The target is a yippee-like protein from a flowering plant: MGRLFLINLEGDFYSCKHCRTHFALEDDVISRSFICRHGMAHLFDKVVNVTFGEKEERMMLSGLKTVVDIFCVACGSILGWRYEVVHEQNQKYKEGKFILEMFKVLGPADNLFLAVQEALAAGSDADD

The starting binder is an antibody Fv: VH: EVQLVESGGGLVQPGGSLRLSCAASGFTLGLAEMNWVRQAPGKGLEWVGQIENVRNDFTTHYAESVKGRFTISRDDSKNSLYLQMNSLKTEDTAVYYCARANASRLSIKYWGQGTTVTVSS VL: DIVMTQTPLSLSVTPGQPASISCKSSQSILDNLILTLLNWVLQKPGQSPQRLIYEVSKLASGVPDRFSGSGSGTDFTLKISRVEAEDVGVYYCMQSLVPYTFGQGTKLEIK

Modelled complex:
């Protein structure tokens, strides 16, 4: 059984709420103006450390789309989807782009806060 | 690495024109919301205008003080943003910054070094 | 346009002491996605502006935790718990509903 190899993102990143696996950079956000069934979602140019489900057609508020669900490669949590086919010409920019549902992830400010808390729990013994 | 480099500033007479450039690297320009912000000598920051990303069809917005005189445009082949400034006034004298917010409702995160425009006779 | 009013416009602070800057908006800056689009920007002497705080209270990467932001409605505050020499510069509040508007700036100096 091989070890799981994860891409580590540097900078302002989004990560899994359950296992802290890194998914995306703030710099790759295309839009924060998506509303999904469970709340806010963001559209991203690039996402890492995910696996893909089967292609399926899905009727969305913006019309019929072909998508694949995306899952955390480490813990399997469902995160959102990738657009595979978008028919509307004014929405073609979505093809190949990713939706992450925000209630599934920790944002950059959350990750920064947690990093400080983890350093404090280590007793601040980095005296070098 | 995201970098923004402004150029094209200089000395110009009132009523003249000037075109500023912002060379972007480390990201695709059309996926970001790009802003121009200026700072007159000894004064605070003033937003000049923006061009939205592809989601909002690259719609432009301008501060009232420059509307009708300034035009923001982009050239994807050069990954560059432009500010065309016409009918310049002495009040337009400032350092002009190119600034990136990733998308609508996100904060400005990256600022260029600025280019200086001086409008005087 | 939404007017952003900062007070004070100038601060002179002994190192190690706290500092507080007030910012008031002329109207609500809450967008219809329940986000308050209030930002703080720092311009150090001779440098370009840099992001300090966004969404009222979220620290930008690389900003020390002695900085904090708070507020709601139209009233917002930036605090520095212990001022250090590197904190010298001009602090701007800024709202990011189009058209973007900045406060007048607060110059922070060391006594």
């Amino acid at each position: 059984m091989g070890r799981l190899f994860l891409i580590n993102l540097e900078g302002d990143f989004y990560s899994c709420k359950h296992c802290r696996t890194h998914f995306a950079l703030e710099d790759d956000v295309i839009s924060r103006s998506f509303i999904c069934r469970h709340g806010m979602a963001h559209l991203f140019d690039k996402v890492v450390n995910v696996t893909f489900g089967e292609k399926e057609e899905r009727m969305m508020l913006s019309g019929l789309k072909t998508v694949v669900d995306i899952f955390c490669v480490a813990c399997g949590s469902i995160l959102g989807w990738r657009y595979e086919v978008v028919h509307e010409q004014n929405q073609k920019y979505k093809e190949g782009k990713f939706i992450l549902e925000m209630f599934k992830v920790l944002g950059p400010a959350d990750n920064l806060f947690l990093a400080v808390q983890e350093a404090l729990a280590a007793g601040s013994d980095a005296d070098d | 690495e995201v970098q923004l480099v402004e150029s094209g500033g200089g000395l110009v007479q009132p009523g003249g024109s000037l075109r500023l450039s912002c060379a972007a690297s480390g990201f695709t320009l059309g996926l970001a919301e790009m802003n121009w912000v200026r700072q007159a000598p000894g004064k605070g920051l003033e937003w000049v205008g923006q061009i939205e990303n592809v989601r909002n069809d690259f719609t432009t917005h301008y501060a009232e003080s420059v509307k009708g005189r300034f035009t923001i445009s982009r050239d994807d082949s050069k990954n560059s943003l432009y500010l065309q400034m016409n009918s310049l006034k002495t009040e337009d004298t400032a350092v002009y910054y190119c600034a990136r917010a990733n998308a609508s409702r996100l904060s400005i995160k990256y600022w260029g070094q600025g280019t200086t425009v001086t409008v005087s006779s | 346009d939404i007017v952003m009013t900062q007070t004070p416009l100038s601060l002179s602070v002994t190192p190690g002491q706290p500092a507080s800057i007030s910012c008031k908006s002329s109207q609500s800056i809450l967008d219809n996605l329940i986000l308050t689009l209030l930002n703080w920007v720092l311009q150090k002497p001779g440098q370009s502006p840099q992001r300090l705080i966004y969404e009222v209270s979220k620290l930008a990467s690389g900003v020390p935790d002695r900085f904090s932001g708070s507020g709601s409605g139209t009233d917002f505050t930036l605090k520095i718990s212990r001022v250090e020499a590197e904190d010298v510069g001009v602090y701007y509040c800024m709202q990011s509903l189009v058209p973007y508007t900045f406060g007048q700036g607060t110059k922070l100096e060391i006594k």

The site includes the target's acidic Asp12, Glu26 and Asp27, a loop around Ile30, Ser31 and Arg32, and a helical Tyr93. Residues are numbered sequentially along each chain, with the binder's marked VH or VL. All the structures and binding outcomes here come from computation, and none has been measured.

## VH 31 and 105

What happens when VH p.Leu31Arg in CDR-H1 is paired with VH p.Arg105Thr in CDR-H3? Predicted binding is far weaker, so the starting design remains the current lead.

VH Leu31 originally rests against the target's Ile30 and Asp45, while VH Arg105 only grazes Arg32. The variant cannot be placed reliably on the target, so its contacts are unknown, and this design cannot separate the two changes.

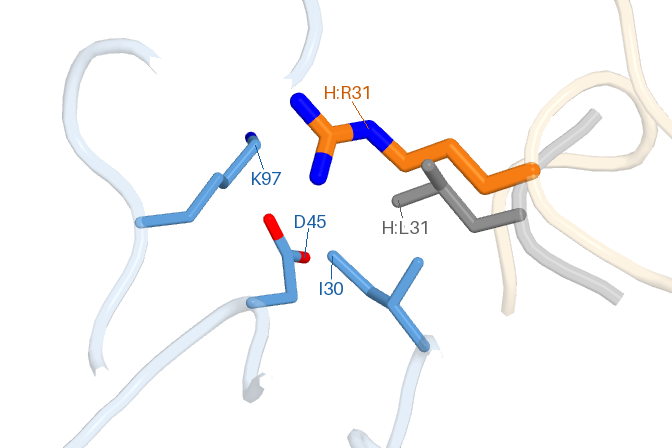
VH p.Leu31Arg overlaid on the earlier pose near target Ile30, Asp45 and Lys97, with the old side chain gray, the new one orange and target residues blue. Throughout, dashed lines are the polar contacts of just the one model drawn; the description keeps to bonds found in a majority of the models.

## Threonine at VH 31

How does VH p.Leu31Thr fare alone? It is predicted to be very harmful and is dropped.

Again, no dependable binding pose emerges. Threonine is shorter and more polar than leucine, which suggests that the target's Ile30 needs a hydrophobic partner with enough reach. That would also fit the result with arginine.

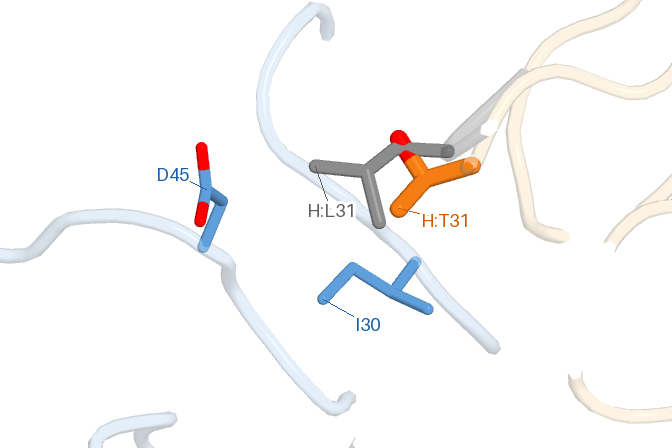
VH p.Leu31Thr overlaid on the earlier pose, beside target Ile30 and Asp45.

## VH 110 and VL 58

What about VH p.Tyr110Ala in CDR-H3 together with VL p.Lys58Met in CDR-L2? Computed binding goes down sharply, and neither change is kept.

In the current lead, VH Tyr110 lies against the target's Asp27 and hydrogen bonds to it, while VL Lys58 touches Ala109. The variant's position on the target is uncertain, and either change could be responsible.

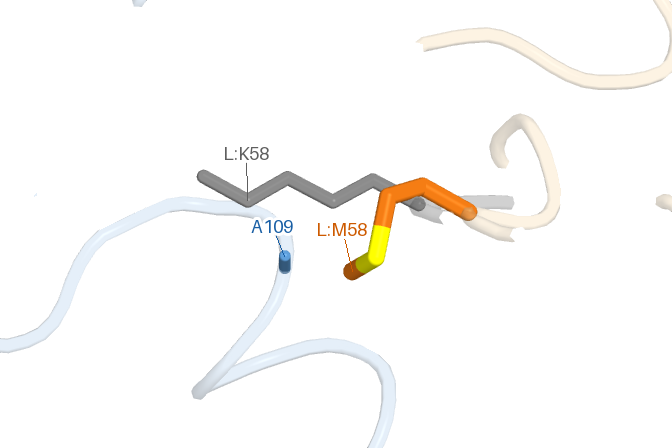
VL p.Lys58Met, shown with target Ala109.

## Valine at VH 55

What does VH p.Arg55Val do in CDR-H2? Predicted binding is much stronger, and this design becomes the current lead.

Arginine hydrogen bonds to the target's Ser31 and the backbone of Ser33, and leans on Ser31 and Tyr93. Valine gives up the hydrogen bonds but keeps the packing, and VH Ala103 gains contact with target Val29. A compact side chain may let the loops settle more closely, without the cost of immobilizing a long, charged one.

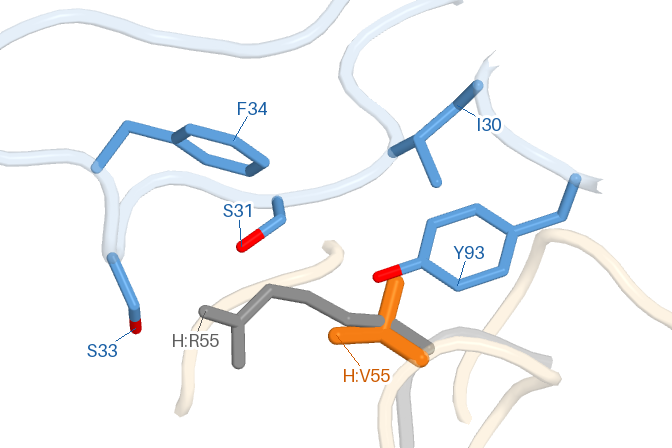
VH p.Arg55Val among target Ile30, Ser31, Ser33, Phe34 and Tyr93.

## Asparagine at VH 109

How does CDR-H3 respond to VH p.Lys109Asn? The change is predicted to be harmful, so lysine stays.

Lysine forms salt bridges with the target's Asp12, Glu26 and Asp27. Neutral asparagine manages only a hydrogen bond to Asp27, and the framework residue VL Arg51 also loses its bridge to Glu26. This acidic cluster appears to favor a positive charge on a long side chain.

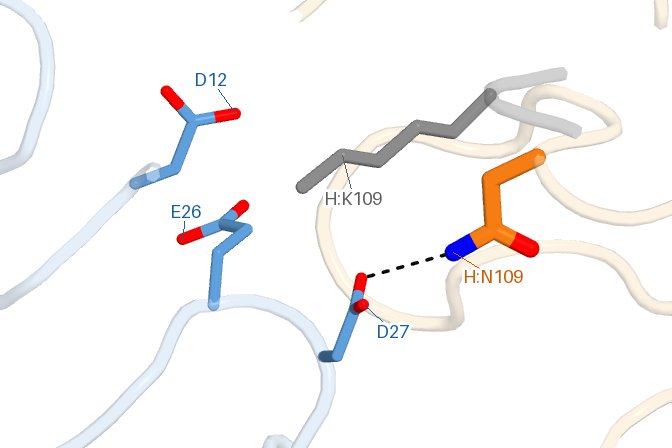
VH p.Lys109Asn with target Asp12, Glu26 and Asp27.

## Leucine at VH 102

Does VH p.Asn102Leu, also in CDR-H3, make a difference? Computed binding goes up, and the change joins VH Val55 in the current lead.

Asparagine only brushes the target's Glu26 in the preceding lead, whereas leucine sits firmly against it. Glutamate has a hydrocarbon stem beneath its charged tip, which may give leucine a suitable surface.

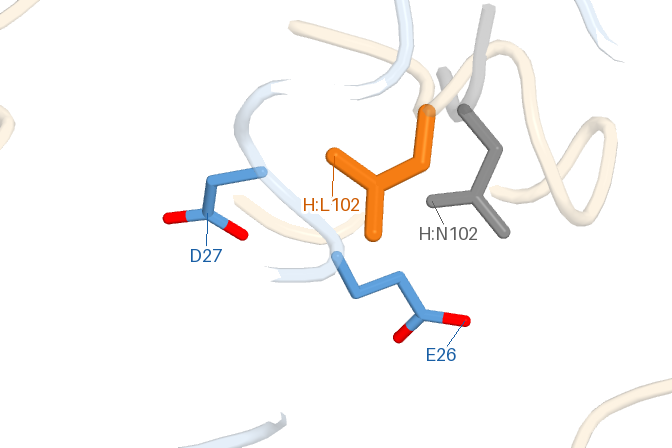
VH p.Asn102Leu beside target Glu26 and Asp27.

## Alanine at VH 110

What does VH p.Tyr110Ala do by itself? Predicted binding is far weaker than for the current lead, which keeps its tyrosine.

Alanine has neither the ring that covers target Asp27 nor the hydroxyl available for hydrogen bonding, and it makes no lasting contact with the target. This loss could be enough to explain the earlier paired design, though the effect of VL p.Lys58Met alone remains unknown.

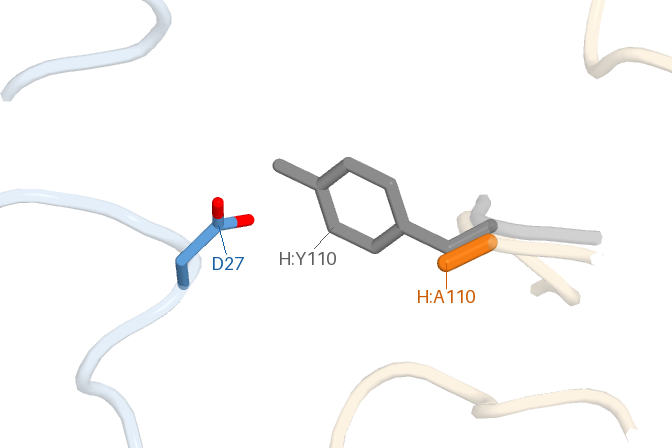
VH p.Tyr110Ala, shown with target Asp27.

## VH 102 and VL 35

What comes of combining VH p.Leu102His with VL p.Leu35Tyr in CDR-L1? Computed binding goes down, and both leucines stay.

Histidine still lies against target Glu26. Tyrosine keeps leucine's contact with target Arg32 and adds a hydrogen bond to its backbone. These contacts do not explain the decline, and neither change can be singled out.

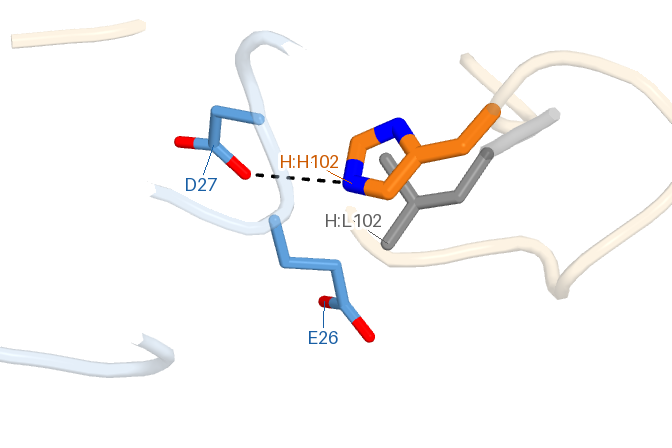
VH p.Leu102His next to target Glu26 and Asp27.

## Tryptophan at VH 103

How does the bulky change VH p.Ala103Trp play out in CDR-H3? It is predicted to be very harmful and is set aside.

Alanine nestles against the target's Val29. Tryptophan instead spreads over Ile30, Ser31 and Arg32, with its backbone hydrogen bonding to Arg32. The broader contact does not account for the result, but one possibility is that the large ring disturbs the fit of the surrounding loop.

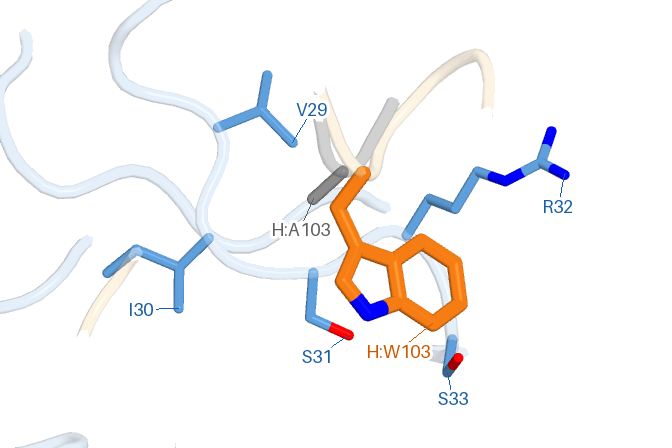
VH p.Ala103Trp with target Val29, Ile30, Ser31, Arg32 and Ser33.

## Isoleucine at VH 53

What follows from VH p.Asn53Ile in CDR-H2? Predicted binding is much weaker, leaving the current lead in place.

Asparagine hydrogen bonds to the backbone of target Ile30. Isoleucine touches the same residue, but its side chain cannot make that bond. It may leave a polar backbone group covered and without a partner, which is usually costly.

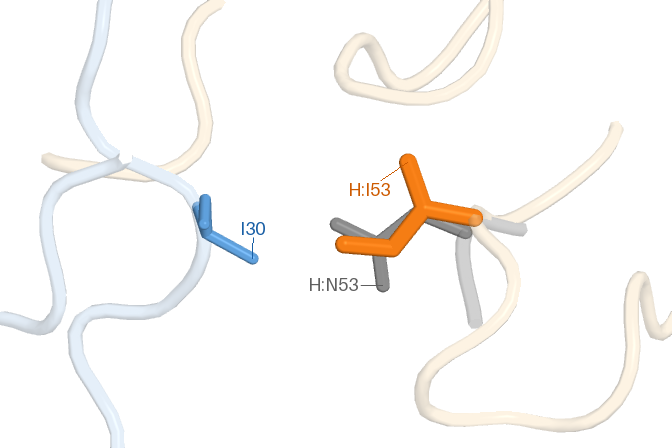
VH p.Asn53Ile beside target Ile30.

## VH 105 and 106

How do the neighboring CDR-H3 changes VH p.Arg105Asn and VH p.Leu106Asp fare together? The pair is predicted to be helpful, and both enter the current lead.

At VH 105, a salt bridge to target Glu26 becomes a hydrogen bond. At VH 106, simple packing against target Arg32 becomes a salt bridge, and nearby VH Ser104 gains contact with Glu26. Giving Arg32 an opposite charge is a plausible source of the gain, but neither change is tested alone.

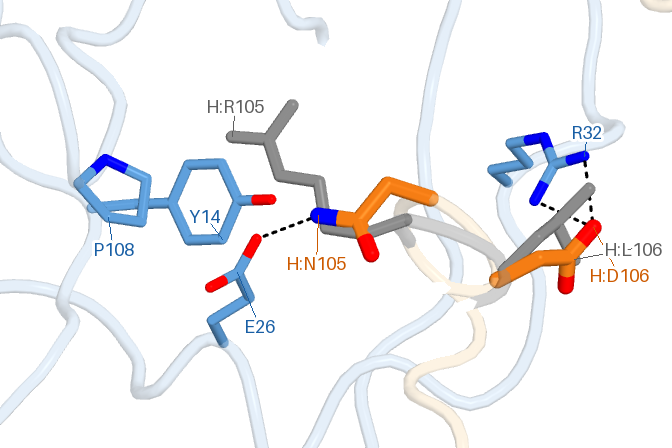
VH p.Arg105Asn and p.Leu106Asp with target Tyr14, Glu26, Arg32 and Pro108.

## Glutamate at VH 104

What is the effect of VH p.Ser104Glu in the same loop? Computed binding goes down, so serine is retained.

Serine hydrogen bonds to target Glu26 and fits against Glu26 and Val29. Glutamate keeps that packing and reaches Tyr14 with a hydrogen bond, but brings its negative charge close to Glu26. VH Asn105 loses its bond to Glu26, while VH Lys109 and VL Arg51 gain salt bridges there. Repulsion and the lost hydrogen bonds probably outweigh the gains.

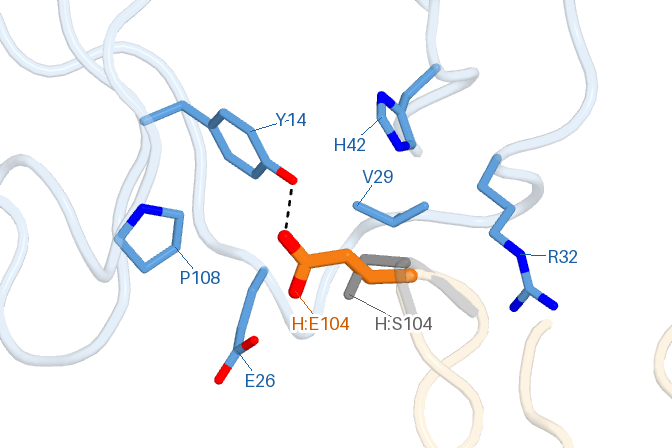
VH p.Ser104Glu among target Tyr14, Glu26, Val29, Arg32, His42 and Pro108.

## VH 104 and VL 37

What if VH p.Ser104Arg comes with VL p.Leu37Phe in CDR-L1? Predicted binding is weaker, and neither change carries forward.

Despite its positive charge, arginine finds no stable partner in place of serine's contacts with target Glu26 and Val29. VL Leu37 only skims target Arg32, and phenylalanine holds no contact. The bonds from VH Asn105 to Glu26 and from VL Arg51 to Asp12 also disappear. Small size may matter more than charge at VH 104, although the VL change could contribute.

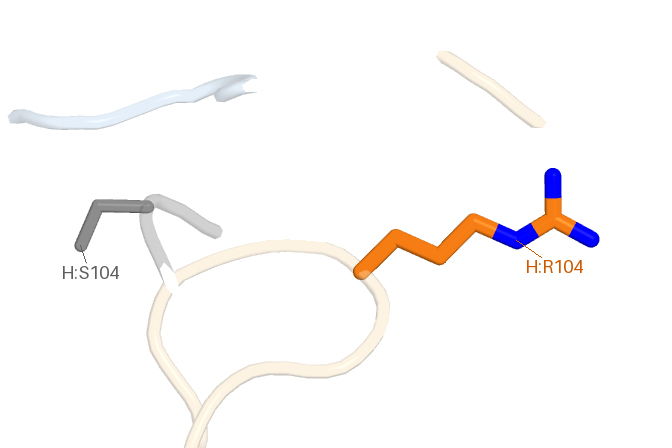
VH p.Ser104Arg with the old binder overlaid on the new pose and no target residue close enough to draw.

## VH 104 and 110

Where do VH p.Ser104Lys and VH p.Tyr110Ile take the design? Together they are predicted to be very harmful, and the current lead stands.

Neither new side chain engages the target steadily, so serine's bond to Glu26 and tyrosine's to Asp27 are gone. Other contacts shift too: VH Ala103 moves from target Val29 and Ile30 to Ser31, which VH Val55 no longer touches. New contacts from VH Asp106 to Arg32 and VH Lys109 to Glu26 apparently cannot compensate. Losing the tyrosine is a likely contributor, given the alanine result, but its share is unknown.

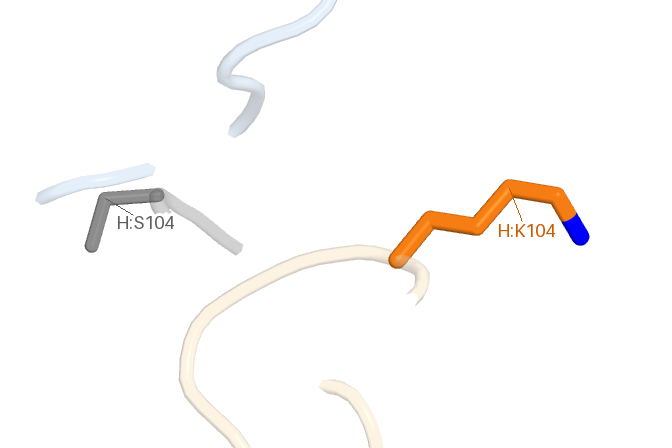
VH p.Ser104Lys with the old binder laid over the new pose and no target residue within drawing range.

## Isoleucine at VL 59

Does VL p.Leu59Ile in CDR-L2 matter? It is predicted to be harmless but brings no clear gain, so it is not adopted.

Both side chains make only glancing contact with target Leu112. Exchanging similar hydrophobic residues at the fringe of the interface probably alters little.

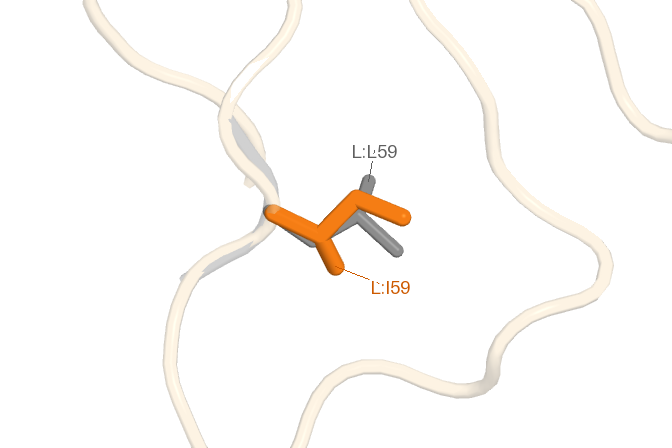
VL p.Leu59Ile, with no target residue near enough to show.

## Isoleucine at VL 35

And what of VL p.Leu35Ile in CDR-L1? Computed binding stays about the same, and the current lead keeps leucine.

Isoleucine rests against target Arg32 just as leucine does, suggesting that this contact tolerates either branching pattern.

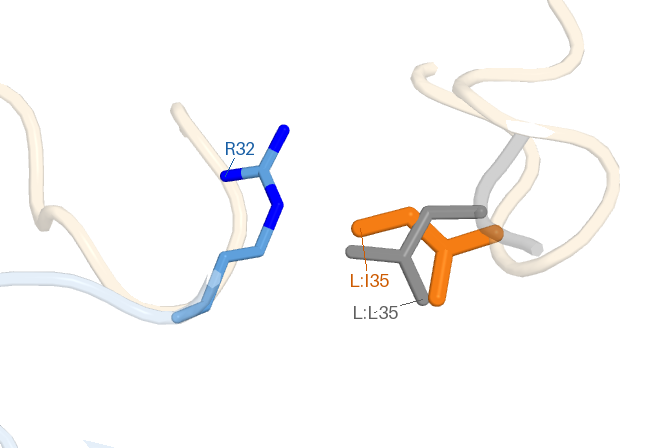
VL p.Leu35Ile beside target Arg32.

## What the predictions favor

The best design overall carries VH p.Arg55Val, p.Asn102Leu, p.Arg105Asn and p.Leu106Asp, and its predicted binding is far stronger than that of the starting design: VH: EVQLVESGGGLVQPGGSLRLSCAASGFTLGLAEMNWVRQAPGKGLEWVGQIENVVNDFTTHYAESVKGRFTISRDDSKNSLYLQMNSLKTEDTAVYYCARALASNDSIKYWGQGTTVTVSS VL: DIVMTQTPLSLSVTPGQPASISCKSSQSILDNLILTLLNWVLQKPGQSPQRLIYEVSKLASGVPDRFSGSGSGTDFTLKISRVEAEDVGVYYCMQSLVPYTFGQGTKLEIK

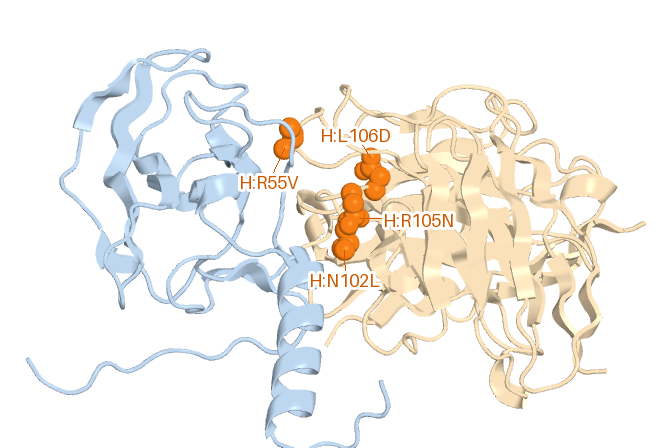
The whole final complex, with the target pale blue, the binder pale orange and side chains that differ from the start as orange spheres.

At the target's acidic cluster, the predictions favor a positive lysine at VH 109 for Asp12 and Asp27, and a tyrosine at VH 110 that both covers Asp27 and hydrogen bonds to it. Around Glu26, they favor leucine at VH 102 for packing and a small, polar serine at VH 104.

Along the target loop from Val29 to Arg32, they favor hydrophobic leucine at VH 31, asparagine at VH 53 to bond with the backbone, and a small alanine at VH 103. Compact valine suits VH 55, against Ser31 and Tyr93. Asparagine at VH 105 and aspartate at VH 106 are favored as a pair, facing Glu26 and Arg32 respectively. VL 35 and VL 59 accept either leucine or isoleucine.

The predictions argue against a polar residue at VH 31, a hydrophobic one at VH 53, arginine at VH 55, a bulky ring at VH 103 and long, charged side chains at VH 104. They also discourage removing the charge at VH 109 or the tyrosine at VH 110. On this target, they favor a side chain whose size and polarity fit its position over one that simply touches more residues.